# Tuning a nanobody against an acyl carrier protein

The starting design is a 123-residue nanobody that sits against a helix and the N-terminus of its target, an acyl carrier protein from Actinomycetes. All structures and outcomes here are model predictions, not experimental measurements.

Target: MAVQELTIEDLKRVLREAAGQDEGVNLDGDVLDLVFEELGYDSLAVLEASSRIQREYGINLEDSAVAGAETPRTLLTAVNQQLAATAWAETPHSAAAPPDRAGTVPTTTATQRRSHVA

Starting binder: DVQLVESGGGLVQPGGSLRLSCAASGFTDSIYQLGWFRQAPGKEREFIGAILWSTGSPFYAVSVKGRFTISRDNSKNTLYLQMNSLRPEDTAVYYCAALARRPSDPNYVDWYWGQGTLVTVSS

This is the structural model for those sequences.
């Protein structure tokens, strides 16, 4: 199956798009642990960036995860945990036929409660 | 070739603790994620949690959050499941699973399973 991980460069791209671009915001250098407000992004810009990520990557983030993401690092972590959890939802979960090799048992015996990351 | 070997299962009393290990070998640098599943007798399989190998960040199913901790050895390729405050409903076969990137196309992963280790929580 195909996998996706959001990088800091992907996040910088999305932030630039969400902010309407070329503002006086400087994303050059190490920004991972800087608070979004210090970078010049208000909560609406972060919500727009989150909305774009959810559409582009086909995931859903809980409102609390987005609201709690004060830095690029915490937002990246939330996004990538959701992407990672999605990969497991597509994996066969049957103990009756754990494969010795990739992709040998497409077992879907339960659409049991799928876990959300966090 | 690639192999996942679980160990640490056994009999434990309610309220007790147990640590499971999963040794991953032959994966080289291809691991995307390692995770834990369980299946109780006559029940459907349940995802417990996993670690994203690039960051070492663990995440959990809601059913076990707060009681179970997933970690890895910094020397790599060993996954741990620390289970605390165990209950009879935690009785299951516990499986280690890997999502590993294809060498020919690293944007794709294949999945691999261990043989499982039995955990019995009973007085």
């Amino acid at each position: 199956m195909a996998v996706q991980e959001l990088t800091i460069e992907d996040l910088k791209r999305v932030l630039r798009e969400a902010a309407g671009q070329d503002e006086g915001v400087n994303l050059d250098g190490d920004v991972l642990d800087l608070v979004f407000e210090e970078l010049g992004y208000d909560s609406l810009a972060v919500l727009e960036a989150s909305s774009r990520i959810q559409r582009e990557y086909g995931i859903n983030l809980e409102d609390s995860a987005v609201a709690g993401a004060e830095t690029p690092r915490t937002l990246l972590t939330a996004v990538n945990q959701q992407l990672a959890a999605t990969a497991w939802a597509e994996t066969p979960h049957s103990a009756a036929a754990p494969p010795d090799r990739a992709g040998t048992v497409p077992t879907t015996t339960a659409t049991q409660r799928r876990s959300h990351v966090a | 070739d690639v192999q996942l070997v679980e160990s640490g299962g056994g009999l434990v009393q309610p309220g007790g603790s147990l640590r499971l290990s999963c040794a991953a070998s032959g994966f080289t640098d291809s691991i995307y994620q390692l995770g834990w599943f369980r299946q109780a007798p006559g029940k459907e399989r349940e995802f417990i949690g996993a670690i994203l190998w690039s960051t070492g960040s663990p995440f959990y199913a809601v059913s076990v959050k707060g009681r179970f901790t997933i970690s890895r050895d910094n020397s790599k390729n060993t996954l741990y499941l620390q289970m605390n405050s165990l209950r009879p409903e935690d009785t299951a076969v516990y499986y280690c699973a890997a999502l590993a990137r294809r060498p020919s196309d690293p944007n794709y992963v294949d999945w691999y399973w261990g043989q499982g280790t039995l955990v019995t929580v009973s007085s």

Residues are numbered sequentially along each chain. The interface centers on the target's Trp88, surrounded by the binder's Gln33, Phe37, Phe47, Ala50, Phe59, Ala97 and Leu99. In the binder's CDR3 loop, Asn107 and Val109 pair backbone to backbone with the target's Val3 and Met1, while Arg101 forms a salt bridge with the target's Glu5. Each mutant is made from, and compared with, the best design so far, called the template.

1. What does Y112R do at the end of CDR3? The mutant ranks lower, and the template stays. The tyrosine only grazes the target's Asp100, and arginine finds no lasting partner. The binder shifts, gaining contacts elsewhere but losing Gln33's hydrogen bond to the target's Ala84 backbone and Arg45's packing against the target's His93, so the cost may be indirect.

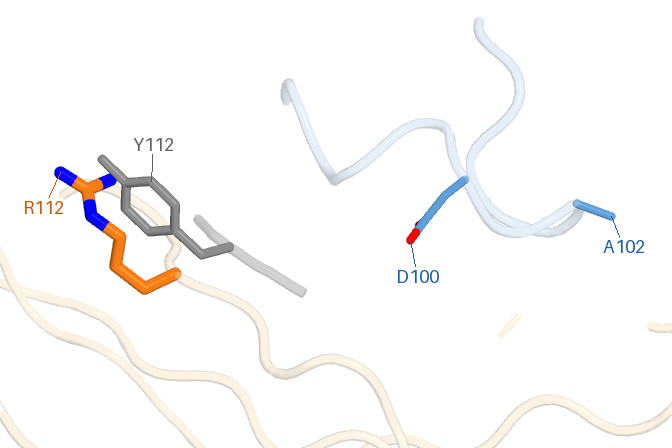
Y112R near target Asp100 and Ala102, with the old side chain gray, the new one orange and target residues blue. Only one of the repeated predictions is pictured each time, with dashes for its possible hydrogen bonds; the text follows the consensus of the predictions, so the two can differ.

2. How does Q33M + R101N fare? Predicted affinity decreases sharply, and the binder has no reliable placement. In the template, Gln33 in CDR1 hydrogen-bonds to the target's Trp88 and Ala84 backbone, while Arg101 pairs with the target's Glu5. Methionine cannot reproduce those hydrogen bonds, and neutral asparagine cannot form a salt bridge. Either loss could be responsible.

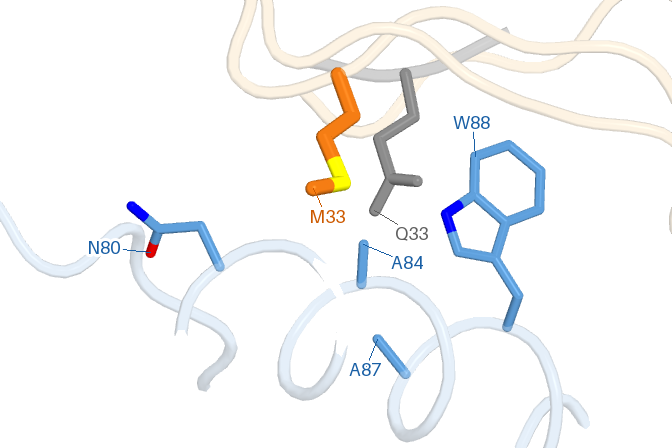
Q33M with target Asn80, Ala84, Ala87 and Trp88.

3. What follows from L34V in CDR1? The ranking is about the same, so the template is kept. Leucine and valine both make only glancing contact with the target's Trp88, which may be why shortening this side chain matters little. The pose shifts, and the binder's Arg45 leaves the target's His93 without an evident penalty.

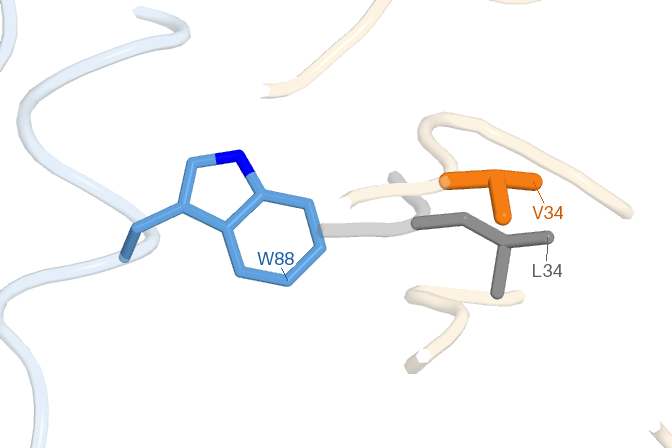
L34V beside target Trp88.

4. Where does Q33I + S57M land? It is roughly level with the template in silico and is not adopted. Isoleucine still rests against the target's Ala84 and Trp88 but gives up glutamine's hydrogen bonds. In CDR2, Ser57 skims the target's Gln81, whereas methionine reaches its Thr77. The shifted pose also brings the binder's Leu52 against the target's Asn80 and Ala84, so added packing may offset the lost bonds.

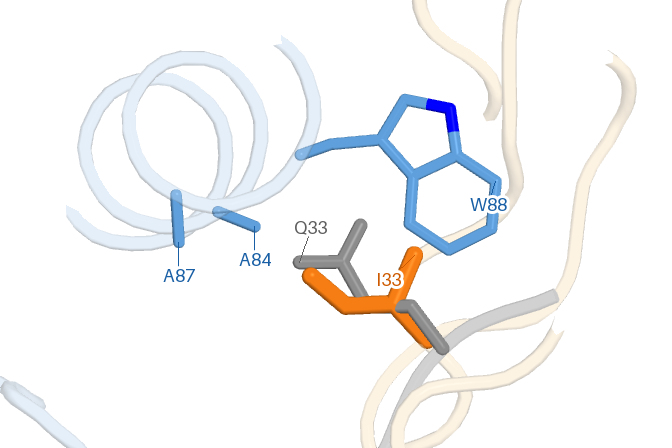
Q33I with target Ala84, Ala87 and Trp88.

5. What is the effect of A97L at the base of CDR3? Predicted affinity hardly changes, and alanine stays. Both side chains lie against the target's Trp88, and with leucine the pose adjusts so that the binder's Leu52 meets the target's Asn80. This spot seems to accommodate a larger hydrophobic group without rewarding it.

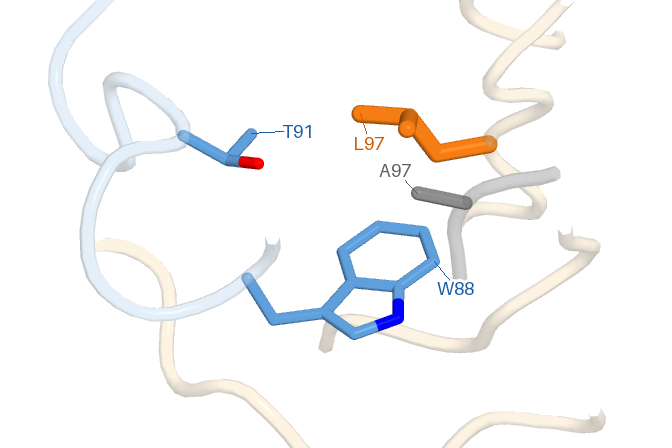
A97L with target Trp88 and Thr91.

6. How does CDR3 respond to Y108E + W111D? The modelled interface improves, and this mutant becomes the template. Like the tyrosine, Glu108 lies against the target's Met1 and Ala2, but it also hydrogen-bonds to their backbone, a natural role for a carboxylate near an N-terminus. Asp111 keeps only the target's Thr91, whereas tryptophan also touches its Met1, Pro92 and Gly103. The pose shifts as well. The new bonds may outweigh the lost packing, but neither replacement is tested alone.

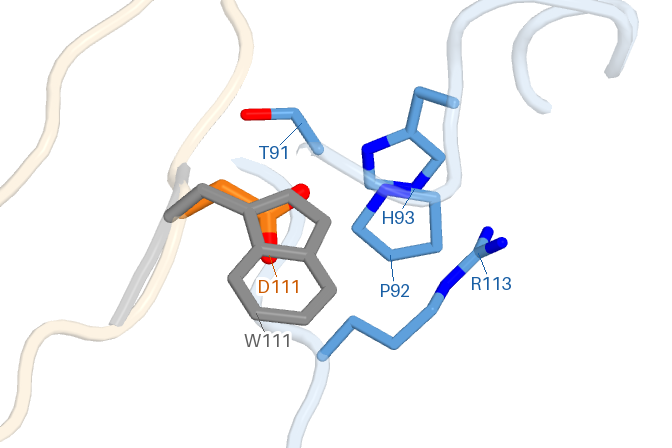
W111D with target Thr91, Pro92, His93 and Arg113, the old binder laid onto the new pose.

7. What happens with G35L + R102L? The mutant ranks far lower, and its binding pose is uncertain. The binder's Gly35 lies at the edge of the target's Trp88, while Arg102 has no consistent target contact. A leucine in place of glycine could crowd the tryptophan or disturb the nanobody's fold, though the pair cannot show which replacement is at fault.

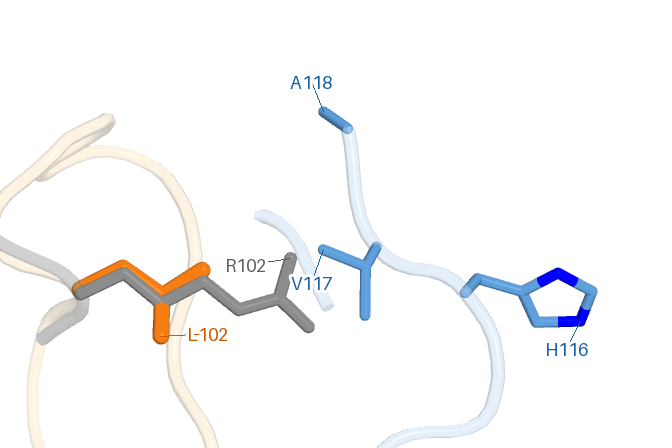
R102L with target His116, Val117 and Ala118, the mutant laid onto the template's pose.

8. And what of G35N alone? It is computed to be strongly unfavorable, with no dependable pose. This time the loss belongs to binder position 35. Glycine's faint contact with the target's Trp88 is unlikely to be worth much in itself, so its value probably lies in the space it leaves, a reading that also fits the leucine mutant.

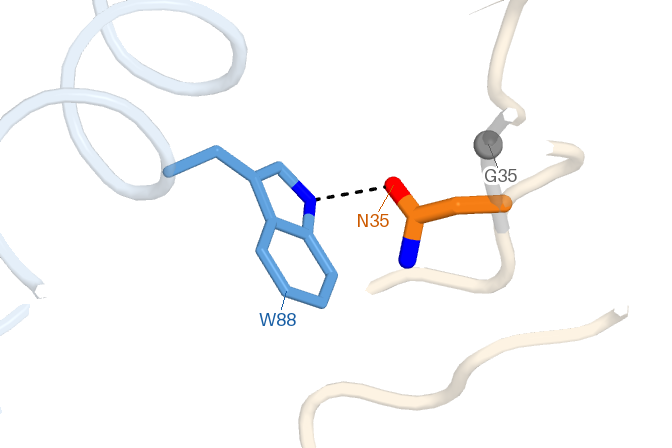
G35N beside target Trp88.

9. What does T55D do in CDR2? Predicted affinity increases, and the replacement is carried forward. Threonine has no stable target contact, and aspartate only brushes the target's Thr77, so direct contact explains little. Nearby, the binder's Ser57 gains a hydrogen bond to the target's Gln81, suggesting that the loop settles better against the helix.

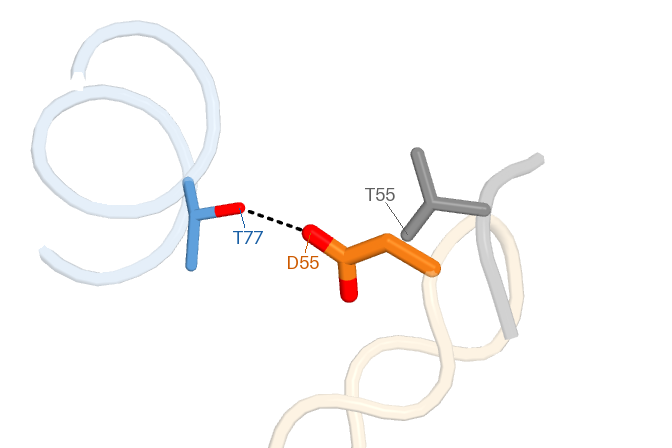
T55D beside target Thr77.

10. How does Q33Y + E108V compare? It underperforms badly in silico, and no trustworthy complex emerges. Tyrosine puts a bulky ring where the binder's Gln33 fits against the target's Ala84 and Trp88. Valine removes the carboxylate that bonds to the backbone of the target's Met1 and Ala2. Crowding, lost hydrogen bonds or both could explain the drop.

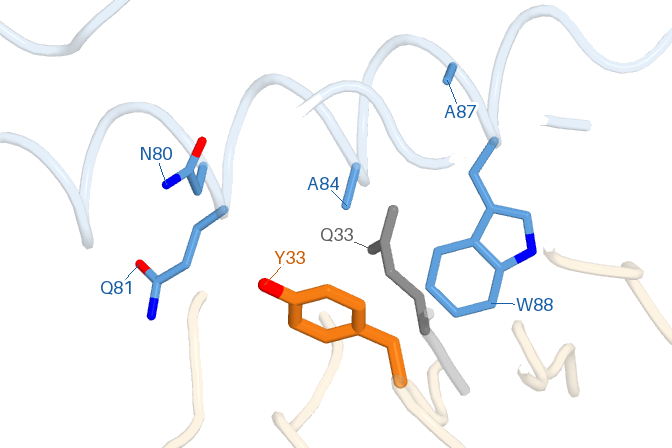
Q33Y with target Asn80, Gln81, Ala84, Ala87 and Trp88.

11. What comes of Q33S? The mutant ranks higher and becomes the template. Serine keeps both the hydrogen bond and the packing with the target's Trp88 but lets go of its Ala84. The binder's neighboring Tyr32 now rests on that alanine and hydrogen-bonds to the target backbone at Ala84 and Gln4. A shorter polar side chain seems to satisfy the tryptophan while making room for the tyrosine.

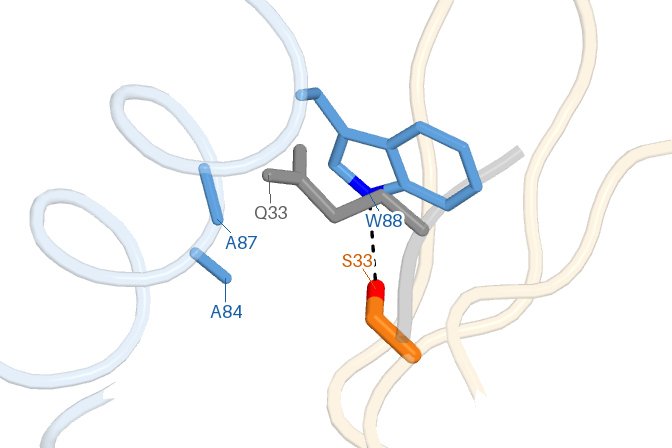
Q33S with target Ala84, Ala87 and Trp88.

12. What is the result of D55Y? The modelled interface deteriorates, so aspartate stays. In the current template, the binder's Asp55 hydrogen-bonds to the target's Thr77. Tyrosine instead lies against the target's Leu76 and Asn80, bonding to the latter, and the pose moves. The extra contact apparently does not make up for disturbing the arrangement around the short, acidic side chain.

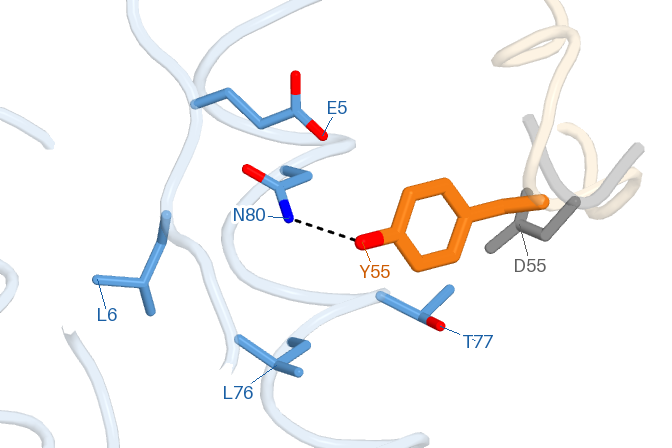
D55Y with target Glu5, Leu6, Leu76, Thr77 and Asn80, the old binder laid onto the new pose.

13. Where does A98V + R102D rank? Far lower than the template, and it cannot be placed with confidence. The binder's Ala98 scarcely meets the target's Trp88, and Arg102 has no regular partner, so lost contacts do not explain the result. A branched side chain at 98 or the charge reversal at 102 might reshape CDR3.

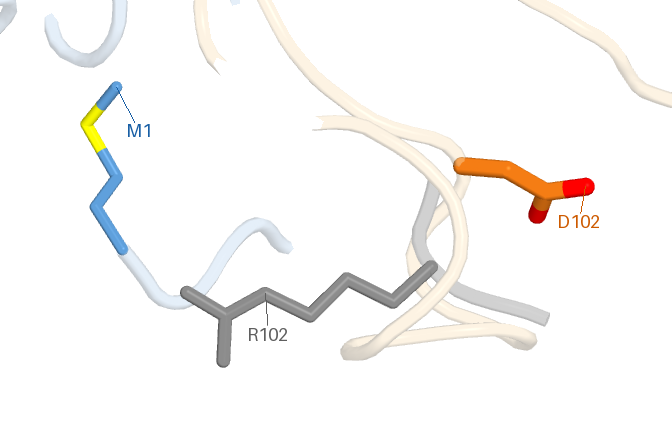
R102D with target Met1, the mutant laid onto the template's pose.

14. What about L99W + V109I? Predicted affinity decreases steeply, leaving no well-defined pose. The binder's Leu99 nestles among the target's Met1, Ala87 and Trp88, while Val109 touches the target's Met1 and Val3. Both replacements add bulk around the same methionine and may overfill the space. Tryptophan is the bigger change, but its effect is not isolated.

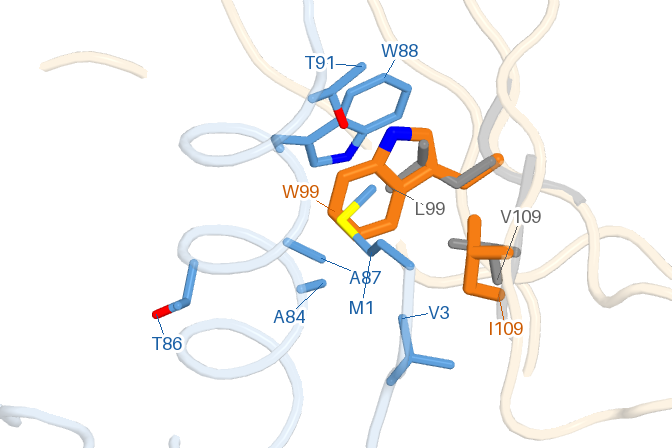
L99W + V109I with target residues including Met1, Val3, Ala87 and Trp88, the mutant laid onto the template's pose.

15. How does F59P play out in CDR2? It is computed to be highly unfavorable. The phenylalanine ring spans Gln81, Ala84, Ala85 and Trp88 on the target helix, whereas proline hardly reaches Gln81. The binder shifts, and its Ser57 loses the hydrogen bond to that glutamine. Losing the aromatic cover is a likely cause, and proline's rigid backbone may add to it.

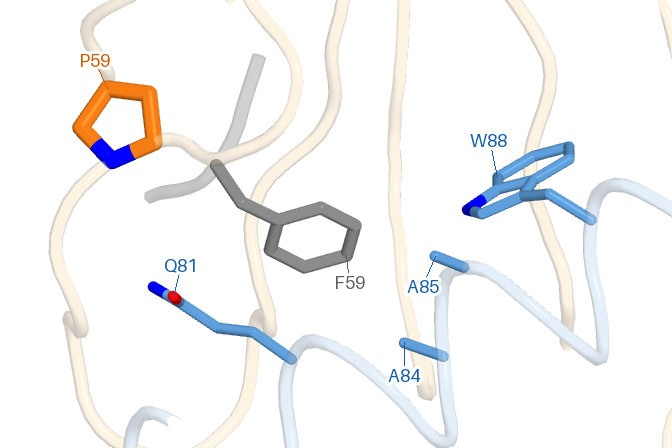
F59P with target Gln81, Ala84, Ala85 and Trp88.

16. What does N107Y change? The mutant ranks about level with the template, which is retained. Both residues hydrogen-bond to the target's Val3 through the main chain, probably making the side chain's identity less important. The pose shifts and the binder's Ser54 loses a hydrogen bond to the target's Glu5, at no clear net cost.

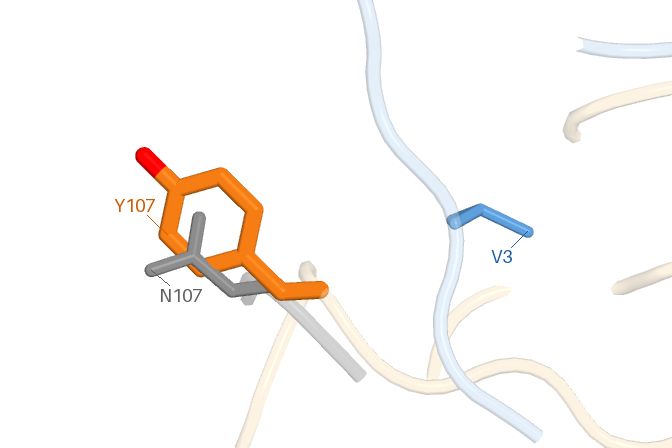
N107Y beside target Val3.

17. How does L99M fare? It is computed to be essentially neutral, and leucine stays. Methionine holds on to the target's Ala87 and Trp88 but not its Met1, and the binder's Tyr32 loses its bond to the target's Ala84 backbone. A flexible hydrophobic side chain of similar size appears to do the main job here.

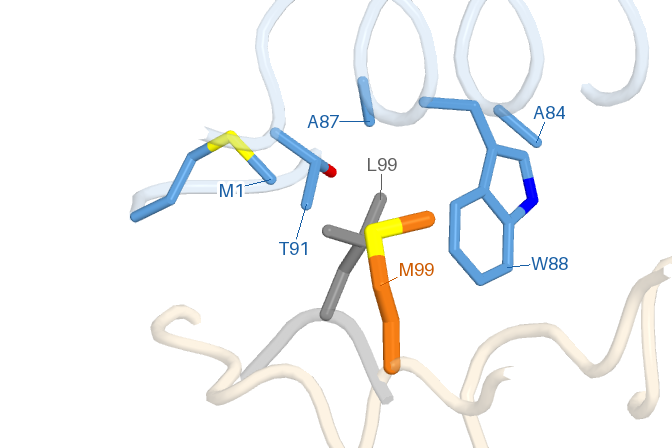
L99M with target Met1, Ala84, Ala87, Trp88 and Thr91.

18. What happens with F59Y + A98L? The pair underperforms in silico and is set aside. Tyr59 keeps phenylalanine's helix contacts and adds a hydrogen bond to the target's Trp88, which Leu98, like alanine, only grazes. Elsewhere, the binder's Tyr32 loses its bond to the target's Ala84, and its Glu108 and Asp111 lose packing with the target's Met1 and Thr91, respectively. These losses may outweigh the new bond, and either replacement could cause them.

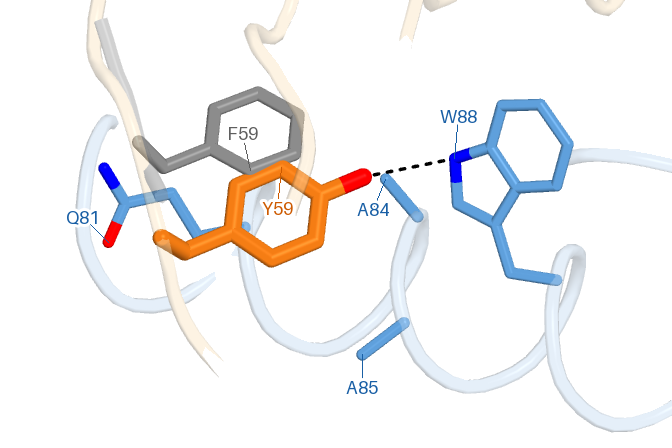
F59Y with target Gln81, Ala84, Ala85 and Trp88.

The best design of the series is mutant 11, which carries Q33S + T55D + Y108E + W111D. It ranks far higher than the start, and its interface is predicted with confidence.

Final binder: DVQLVESGGGLVQPGGSLRLSCAASGFTDSIYSLGWFRQAPGKEREFIGAILWSDGSPFYAVSVKGRFTISRDNSKNTLYLQMNSLRPEDTAVYYCAALARRPSDPNEVDDYWGQGTLVTVSS

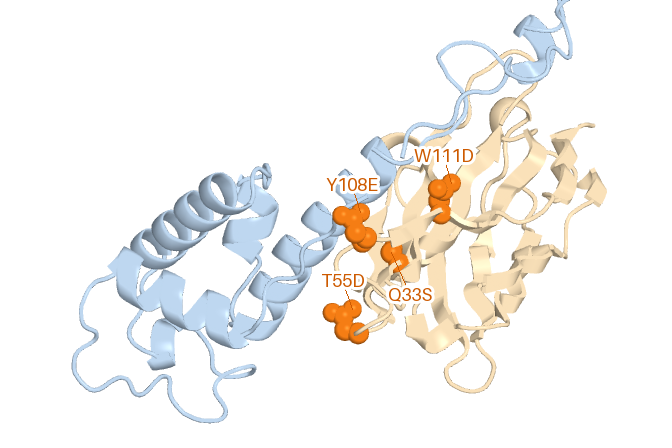
The whole final complex, with the target pale blue, the binder pale orange and the side chains that differ from the start as orange spheres.

So what does this target want from a binder? The predictions favor a largely hydrophobic pocket for its Trp88, built from the binder's Phe37, Phe47, Ala50, Phe59, Ala97 and Leu99, with glycine at 35 and a small hydrogen-bonding serine at 33. Leucine at 97 and methionine at 99 are tolerated. Along the helix, they favor an aromatic ring at binder position 59 and short polar side chains, Asp55 and Ser57, facing the target's Thr77 and Gln81.

At the target's N-terminus, the preferred design pairs backbones through binder positions 107 and 109, lays Tyr32 against the target's Val3, and keeps the positive Arg101 opposite the target's Glu5. The binder's acidic Glu108 and Asp111 are favored as a pair.

The predictions argue against asparagine at binder position 35, proline at 59, tyrosine at 55 and arginine at 112. Added bulk at 33, 98 or 99 and replacements of Arg102 also look risky, though that evidence comes only from double mutants. Overall, they favor side chains that leave room for the target's Trp88 and preserve the hydrogen bonds around it.